The target was an antitoxin Xre/MbcA/ParS-like toxin-binding domain-containing protein from Zhongshania.

Target sequence, possibly a single domain: MTEQELISVAEFCGLDLCEISYTRVINAAYQLMDEDIGATQIWLTTAVSLFNEATPALHAKTKAGVDDVLTLIGRIEHGIFS

Starting nanobody, numbered sequentially like the target: EVQLVESGGGLVQAGGSLRLSCAASGRTSGILTMGWFRQAPGKERTFVARIPWMGNKTYYADSVKGRFTISRDNAKNTVYLQMNSLKPEDTAIYYCAAMVSDAERGVVDYWGQGTQVTVSS

Folding the sequences together gives this model.
Amino acid sequence: MTEQELISVAEFCGLDLCEISYTRVINAAYQLMDEDIGATQIWLTTAVSLFNEATPALHAKTKAGVDDVLTLIGRIEHGIFS
Amino acid sequence: EVQLVESGGGLVQAGGSLRLSCAASGRTSGILTMGWFRQAPGKERTFVARIPWMGNKTYYADSVKGRFTISRDNAKNTVYLQMNSLKPEDTAIYYCAAMVSDAERGVVDYWGQGTQVTVSS
């Protein structure tokens, strides 16, 4: 992900890149969406039932929320079904 | 609650093709990813393929890459597994699975009843 692409996603999602954890969230979502910027923007701004219909971007505005979003992405990417 | 119903299994000659379908019903709005697993007689259930409900990145077991294709139709809440160049070692019960988010329960996995695929030489 280029620096310009990162800034574009962060602006679209209302995330402040001065906070390093937002870079982690955006990069993780970018990998989840197979390096598709448009899909990354859509995923981060689509409501999720797990987050009480908050978007991943909104949920990630707290430290605990960042961890929750990264955990969700990891579960989806690794496809571990019990 | 989510219910998964597989179809499309059967008997096919080696080298042949089958297409499996899995229809999801119930509380489908929380689906995160769906996939296929298989269990041969006397073996443990193993991963075959999965597809996230958003985005287009698909994942395959090495043993099926290039022969199997997973796809989805979100409007029908259905995933498909196109199986080409089938081999006797593909013989198994094929299970559909869904990873579903829920605000109260977190992420919950659902499984179908399975459909038998038998590949004869």

Every structure and outcome here was predicted computationally, and none was checked by experiment.

## Mutant 1

The methionine 99 to tryptophan mutant was predicted to bind far less strongly than the starting nanobody. Met99, in the binder's CDR3, had rested against the target's Arg75, Gly79 and Phe81. With tryptophan, no reliable complex emerged, perhaps because a broad, rigid ring could not fit where a flexible chain had.

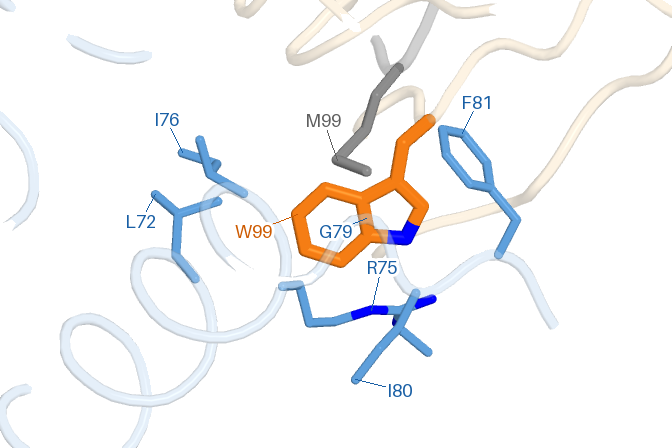
Methionine 99 to tryptophan near target Arg75, Gly79 and Phe81, with the old side chain gray, the new one orange and target residues blue. Throughout, dashed lines are the polar contacts of just the one model drawn; the text counts only contacts that most of the models share.

## Mutant 2

Next came serine 101 to asparagine with aspartate 109 to asparagine, both in CDR3. The predicted call was sharply reduced binding. Ser101 had touched the target's Leu50, while Asp109 had met its Phe81 and hydrogen-bonded to its Ser82 backbone. The mutant had no dependable pose, and either replacement could have been responsible.

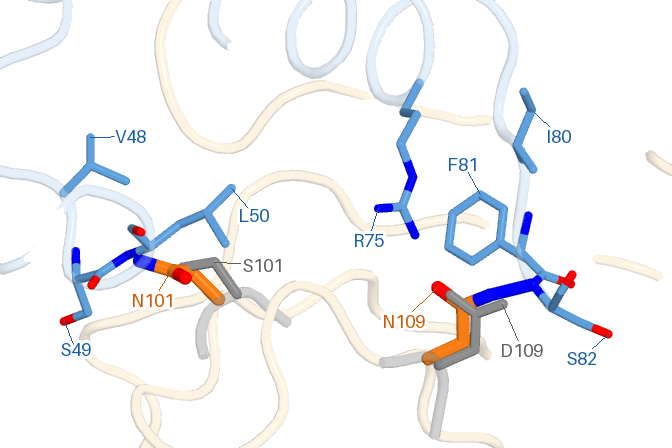
Serine 101 and aspartate 109, each to asparagine, near target Leu50, Phe81 and Ser82.

## Mutant 3

With the parent sequence as the baseline, proline 52 to aspartate plus methionine 54 to glutamate greatly lowered predicted affinity. These CDR2 residues had lain against the target, Pro52 on Ile76 and Met54 on Trp43 and Thr46. No convincing pose remained. Burying acidic groups against a largely nonpolar surface was plausibly too costly.

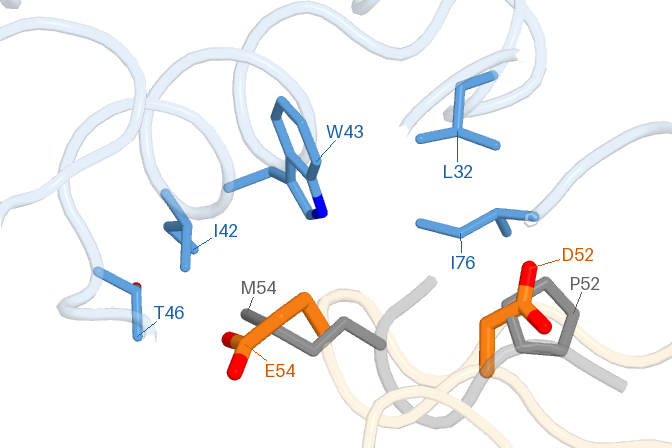
Proline 52 to aspartate and methionine 54 to glutamate near target Trp43, Thr46 and Ile76.

## Mutant 4

Alanine 103 to aspartate was evaluated, and the predicted effect on binding was unfavorable. This CDR3 alanine had only grazed the target's Ser49, Leu50 and Asn52, yet the mutant could not be placed with confidence. Such faint contacts did not explain the loss, although the added charge may have mattered.

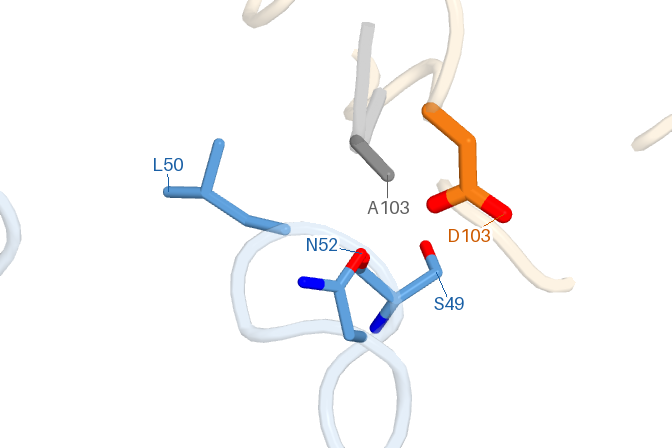
Alanine 103 to aspartate near target Ser49, Leu50 and Asn52.

## Mutant 5

The mutant combining threonine 33 to valine with valine 107 to leucine was predicted to bind more strongly, and it became the parent sequence. In CDR1, residue 33 moved from the target's Phe81 to Ile80. In CDR3, residue 107 kept target Arg75 and also reached Leu50 and Leu72. Added nonpolar packing may have outweighed contacts lost elsewhere, to target Leu72 and Gly79, but neither replacement could be credited alone.

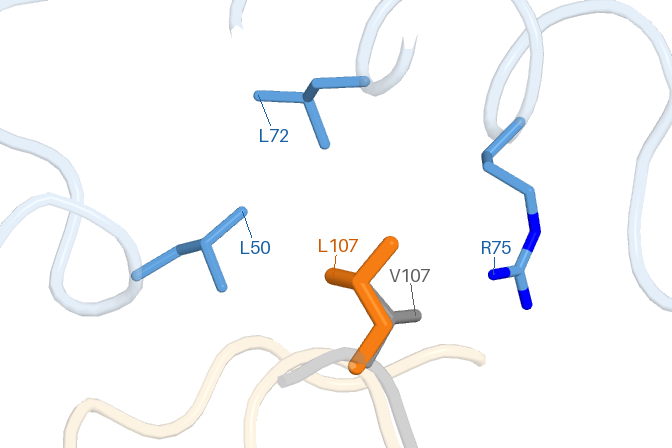
Valine 107 to leucine near target Leu50, Leu72 and Arg75.

## Mutant 6

Lysine 57 to tyrosine was paired with serine 101 to methionine. The prediction was much weaker binding. Lys57, in CDR2, had hydrogen-bonded to the target's Gln31 backbone and leaned on its Asp34, while Ser101 had touched its Leu50. No trustworthy pose was found, so the replacements' effects could not be separated.

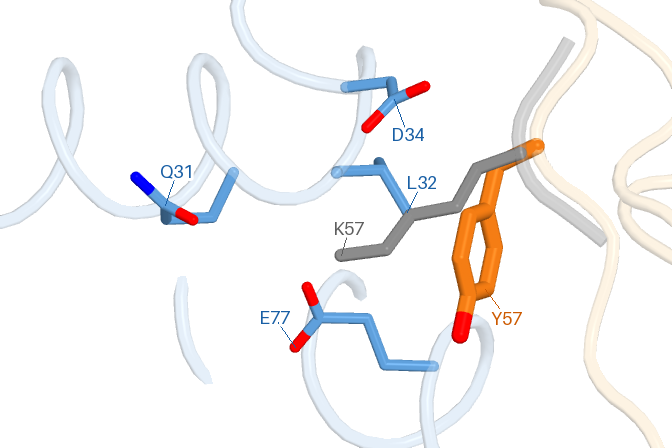
Lysine 57 to tyrosine, laid onto the parent's pose, near target Gln31 and Asp34.

## Mutant 7

Against the parent sequence, methionine 99 to glutamate with aspartate 102 to asparagine lowered predicted affinity. Glu99 formed a salt bridge with the target's Arg75, where methionine had simply packed, and residue 102 stayed marginal to the interface. Binder Arg50 gained contact with target Phe81, but packing on target Leu72, Ile76 and His78 was lost. The new charge pair apparently did not compensate.

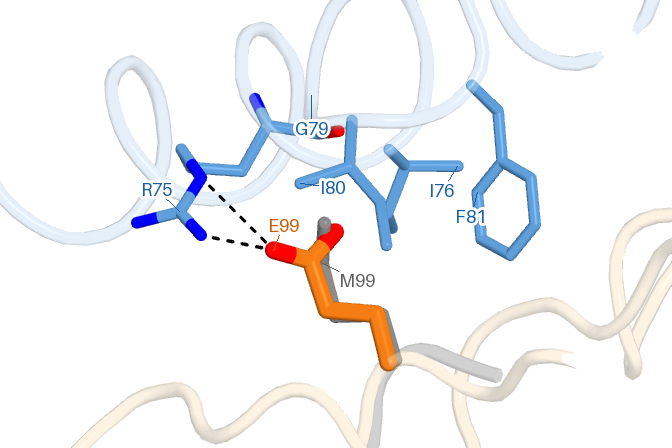
Methionine 99 to glutamate near target Arg75, Ile76 and Phe81.

## Mutant 8

Lysine 57 to asparagine and serine 101 to proline were evaluated together, and the computed call was strongly unfavorable. With no credible pose, nothing could be seen to replace the binder's contacts with target Gln31, Asp34 and Leu50. Asparagine lacked lysine's reach and charge, and proline could have distorted CDR3. Either might have sufficed.

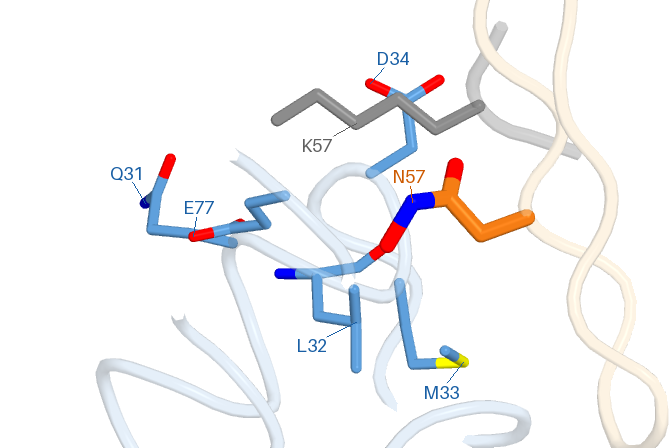
Lysine 57 to asparagine near target Gln31 and Asp34.

## Mutant 9

The methionine 54 to valine mutant was expected to bind less strongly. Methionine had packed against the target's Ile42 and Trp43, whereas valine only brushed these and Met33. Binder Pro52 also lost target Ile76. In this setting, the shorter side chain seemed to fall short of the surface.

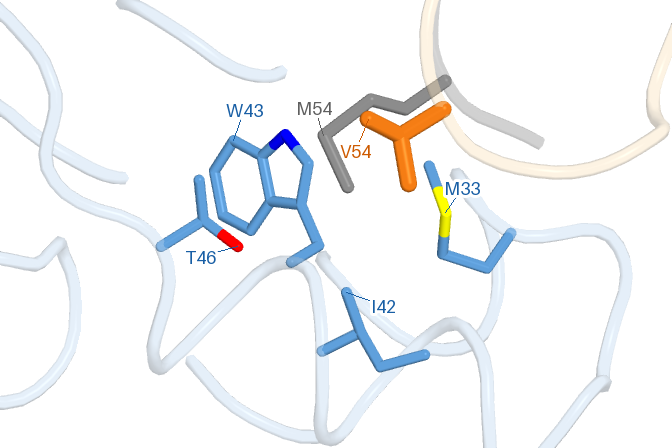
Methionine 54 to valine near target Met33, Ile42 and Trp43.

## Mutant 10

Then came lysine 57 to tyrosine with aspartate 102 to glutamate. The predicted call was greatly reduced binding, and the pose was unresolved. Lys57 had engaged the target's Gln31 and Asp34, while Asp102 had merely skirted its Ser49 and Leu50. That cast more suspicion on position 57, without isolating it.

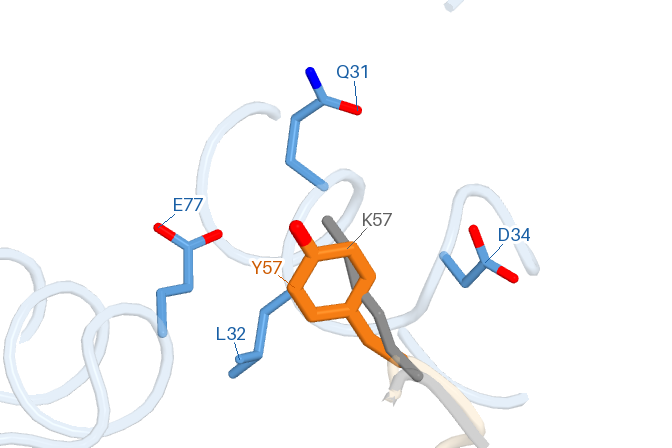
Lysine 57 to tyrosine near target Gln31 and Asp34.

## Mutant 11

Relative to the parent sequence, leucine 107 to isoleucine kept predicted affinity near baseline. Isoleucine held the target's Leu50 and Arg75 but lost Leu72. Meanwhile, binder Leu32 regained target Leu72, and binder Met99 regained target Gly79. These shifts may have cancelled out, and leucine was retained.

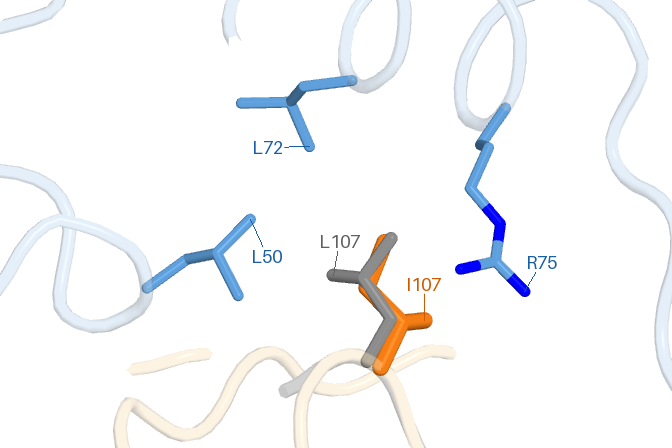
Leucine 107 to isoleucine near target Leu50, Leu72 and Arg75.

## Mutant 12

Proline 52 to isoleucine was evaluated with leucine 107 to valine, and the predicted call was favorable. This mutant became the parent sequence. Residue 52 traded the target's Ile76 for its Leu32 and Met33, nonpolar partners suited to isoleucine, while the restored Val107 kept only target Arg75. Binder Arg50 shifted from target Glu77 and His78 to Phe81, and binder Met54 gained target Val48. CDR2 may have seated better, though neither replacement was tested alone.

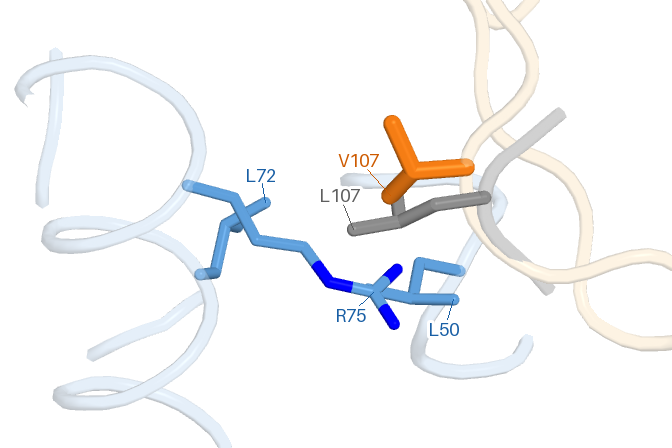
Leucine 107 to valine near target Leu50, Leu72 and Arg75.

## Mutant 13

The mutant carrying arginine 50 to tryptophan and aspartate 109 to serine was predicted to bind much less strongly. Arg50, in CDR2, had packed on the target's Phe81 and hydrogen-bonded to its backbone, while Asp109 had touched target Ile80. The complex could no longer be modelled reliably. Tryptophan's bulk or the loss of either charge might have been the cause.

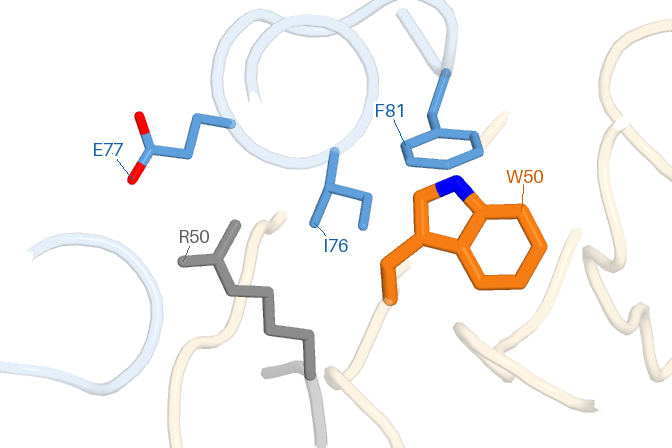
Arginine 50 to tryptophan near target Ile76, Glu77 and Phe81.

## Mutant 14

Methionine 54 to valine was tried again, on the current parent sequence. The predicted call was enhanced binding, and it was carried forward. Methionine had contacted the target's Trp43, Thr46 and Val48, and valine now packed on Ile42, Trp43 and Thr46, although binder Arg50 lost its hydrogen bond to target Phe81. The replacement that had set back mutant 9 thus helped here, possibly because neighboring Ile52 had repositioned the loop, though residue 107 also differed.

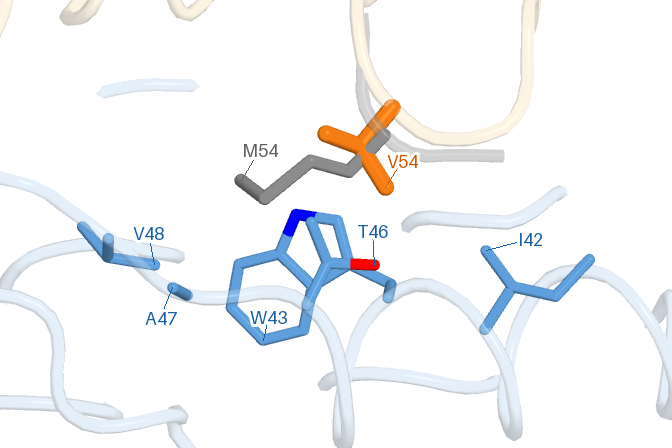
Methionine 54 to valine near target Ile42, Trp43 and Thr46.

## Mutant 15

With the parent sequence as the baseline, valine 33 to tyrosine plus valine 107 to isoleucine steeply lowered predicted affinity. Tyr33 kept the target's Ile76, added Gly79 and Ile80, and hydrogen-bonded to the Ile80 backbone. Ile107 gained target Leu50 but lost a backbone hydrogen bond to Arg75. Binder residues 33, 50, 97 and 99 all lost target Phe81, which probably outweighed the new contacts.

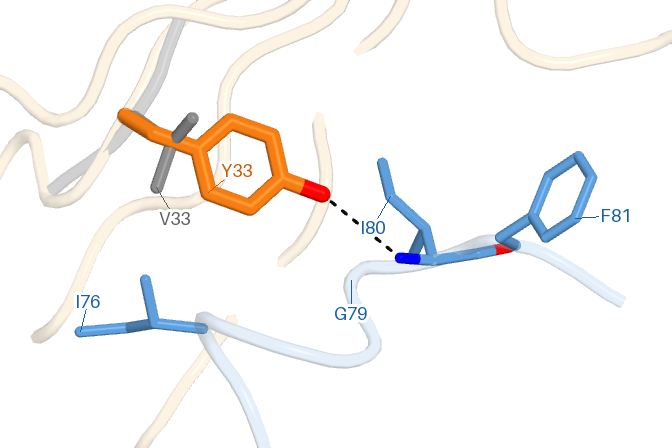
Valine 33 to tyrosine near target Ile76, Gly79, Ile80 and Phe81.

## Mutant 16

Alanine 103 to valine was evaluated, and the predicted effect on binding was about neutral, so alanine stayed. Its backbone had hydrogen-bonded to that of the target's Ser49, while valine only skimmed target Ser49, Leu50 and Asn52. That bond apparently contributed little.

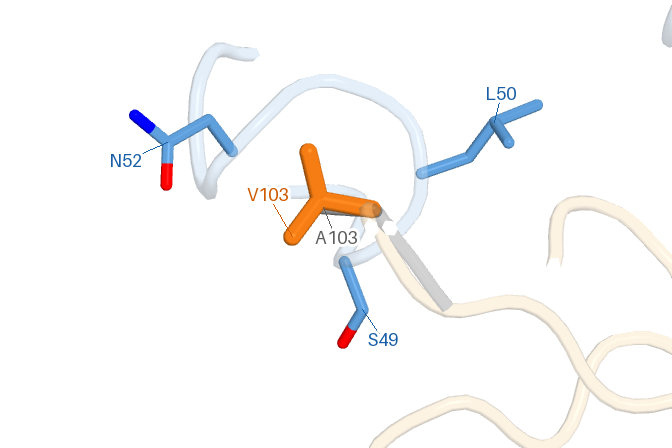
Alanine 103 to valine near target Ser49, Leu50 and Asn52.

## Mutant 17

The glycine 35 to tyrosine and aspartate 102 to serine mutant was expected to bind less strongly. Gly35, in CDR1, had scarcely touched the target's Phe81. Tyrosine packed on target Gly79 and Ile80 and hydrogen-bonded to the Ile76 backbone, while residue 102 remained peripheral. Binder Val33 and Arg50 lost target Phe81, and binder Lys57 traded target Asp34 for Ala39. The added ring may have crowded Phe81, though its effect was not isolated.

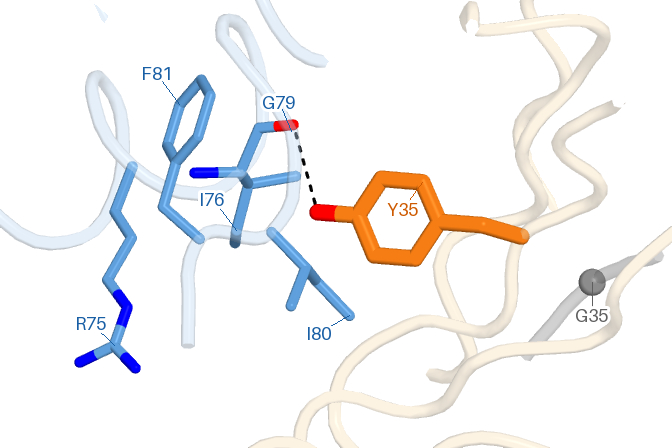
Glycine 35 to tyrosine near target Ile76, Gly79, Ile80 and Phe81.

## Mutant 18

Lysine 57 to tyrosine was examined on its own. The predicted call was severely reduced binding. Lysine had packed against the target's Met33, Asp34 and Asp36, forming a salt bridge with Asp36. Tyrosine kept Met33 and hydrogen-bonded to Asp34 but lost Asp36, and new contacts elsewhere with target Leu50 and Ser82 did not compensate. Together with the earlier mutants at this position, that suggested the acidic loop favored a positive charge.

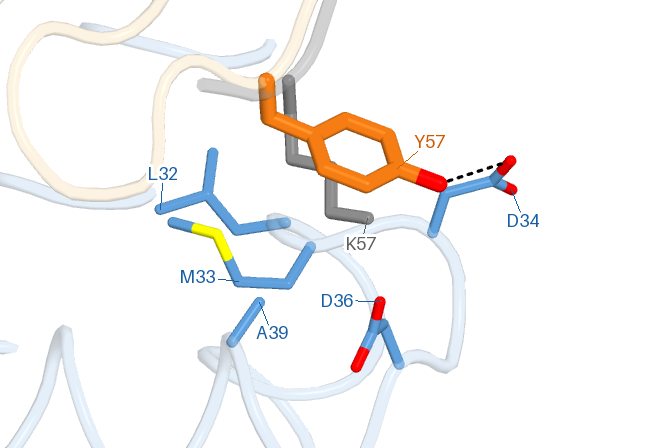
Lysine 57 to tyrosine near target Met33, Asp34 and Asp36.

## What the predictions favored

The best design was mutant 14, carrying threonine 33 to valine, proline 52 to isoleucine and methionine 54 to valine. It had a confidently modelled interface and was predicted to bind far more strongly than the starting nanobody.

Its sequence was: EVQLVESGGGLVQAGGSLRLSCAASGRTSGILVMGWFRQAPGKERTFVARIIWVGNKTYYADSVKGRFTISRDNAKNTVYLQMNSLKPEDTAIYYCAAMVSDAERGVVDYWGQGTQVTVSS

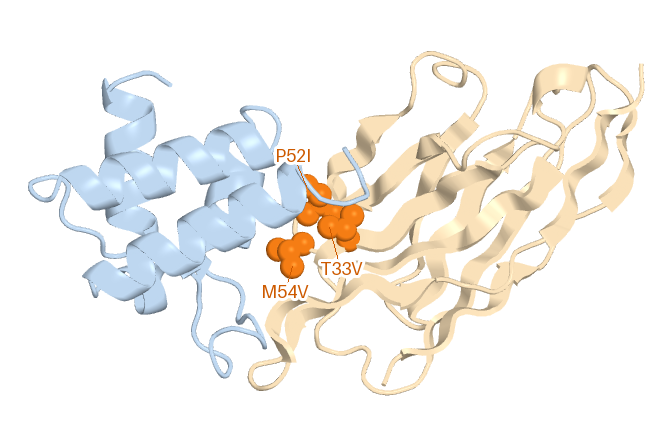
The whole final complex, with the target pale blue, the binder pale orange and side chains that differ from the start as orange spheres.

The predictions favored enclosing the target's Ile80 and Phe81 in mostly nonpolar side chains. Binder Val33, Phe37, Phe47, Arg50, Ala97 and Met99 surrounded Phe81, while Phe37, Asp109 and Trp111 met Ile80. They also favored branched hydrophobic residues in CDR2, with Ile52 on target Leu32, Met33 and Ile76, and Val54 on target Ile42, Trp43 and Thr46. Valine at 54 helped only in the background carrying Ile52 and Val107.

Charge suited places with an opposite partner: binder Lys57 with target Asp36, and binder Asp109 with target Arg75. In CDR3, an aliphatic residue at 107 lay against target Arg75, and a small Ser101, never replaced alone, hydrogen-bonded to the target's Leu50 backbone.

The clearest things to avoid were tryptophan at binder position 99, tyrosine at 57 and aspartate at 103. Paired replacements also argued, less directly, against acids at 52, 54 and 99, and against large rings at 33, 35 and 50, beside the target's Phe81.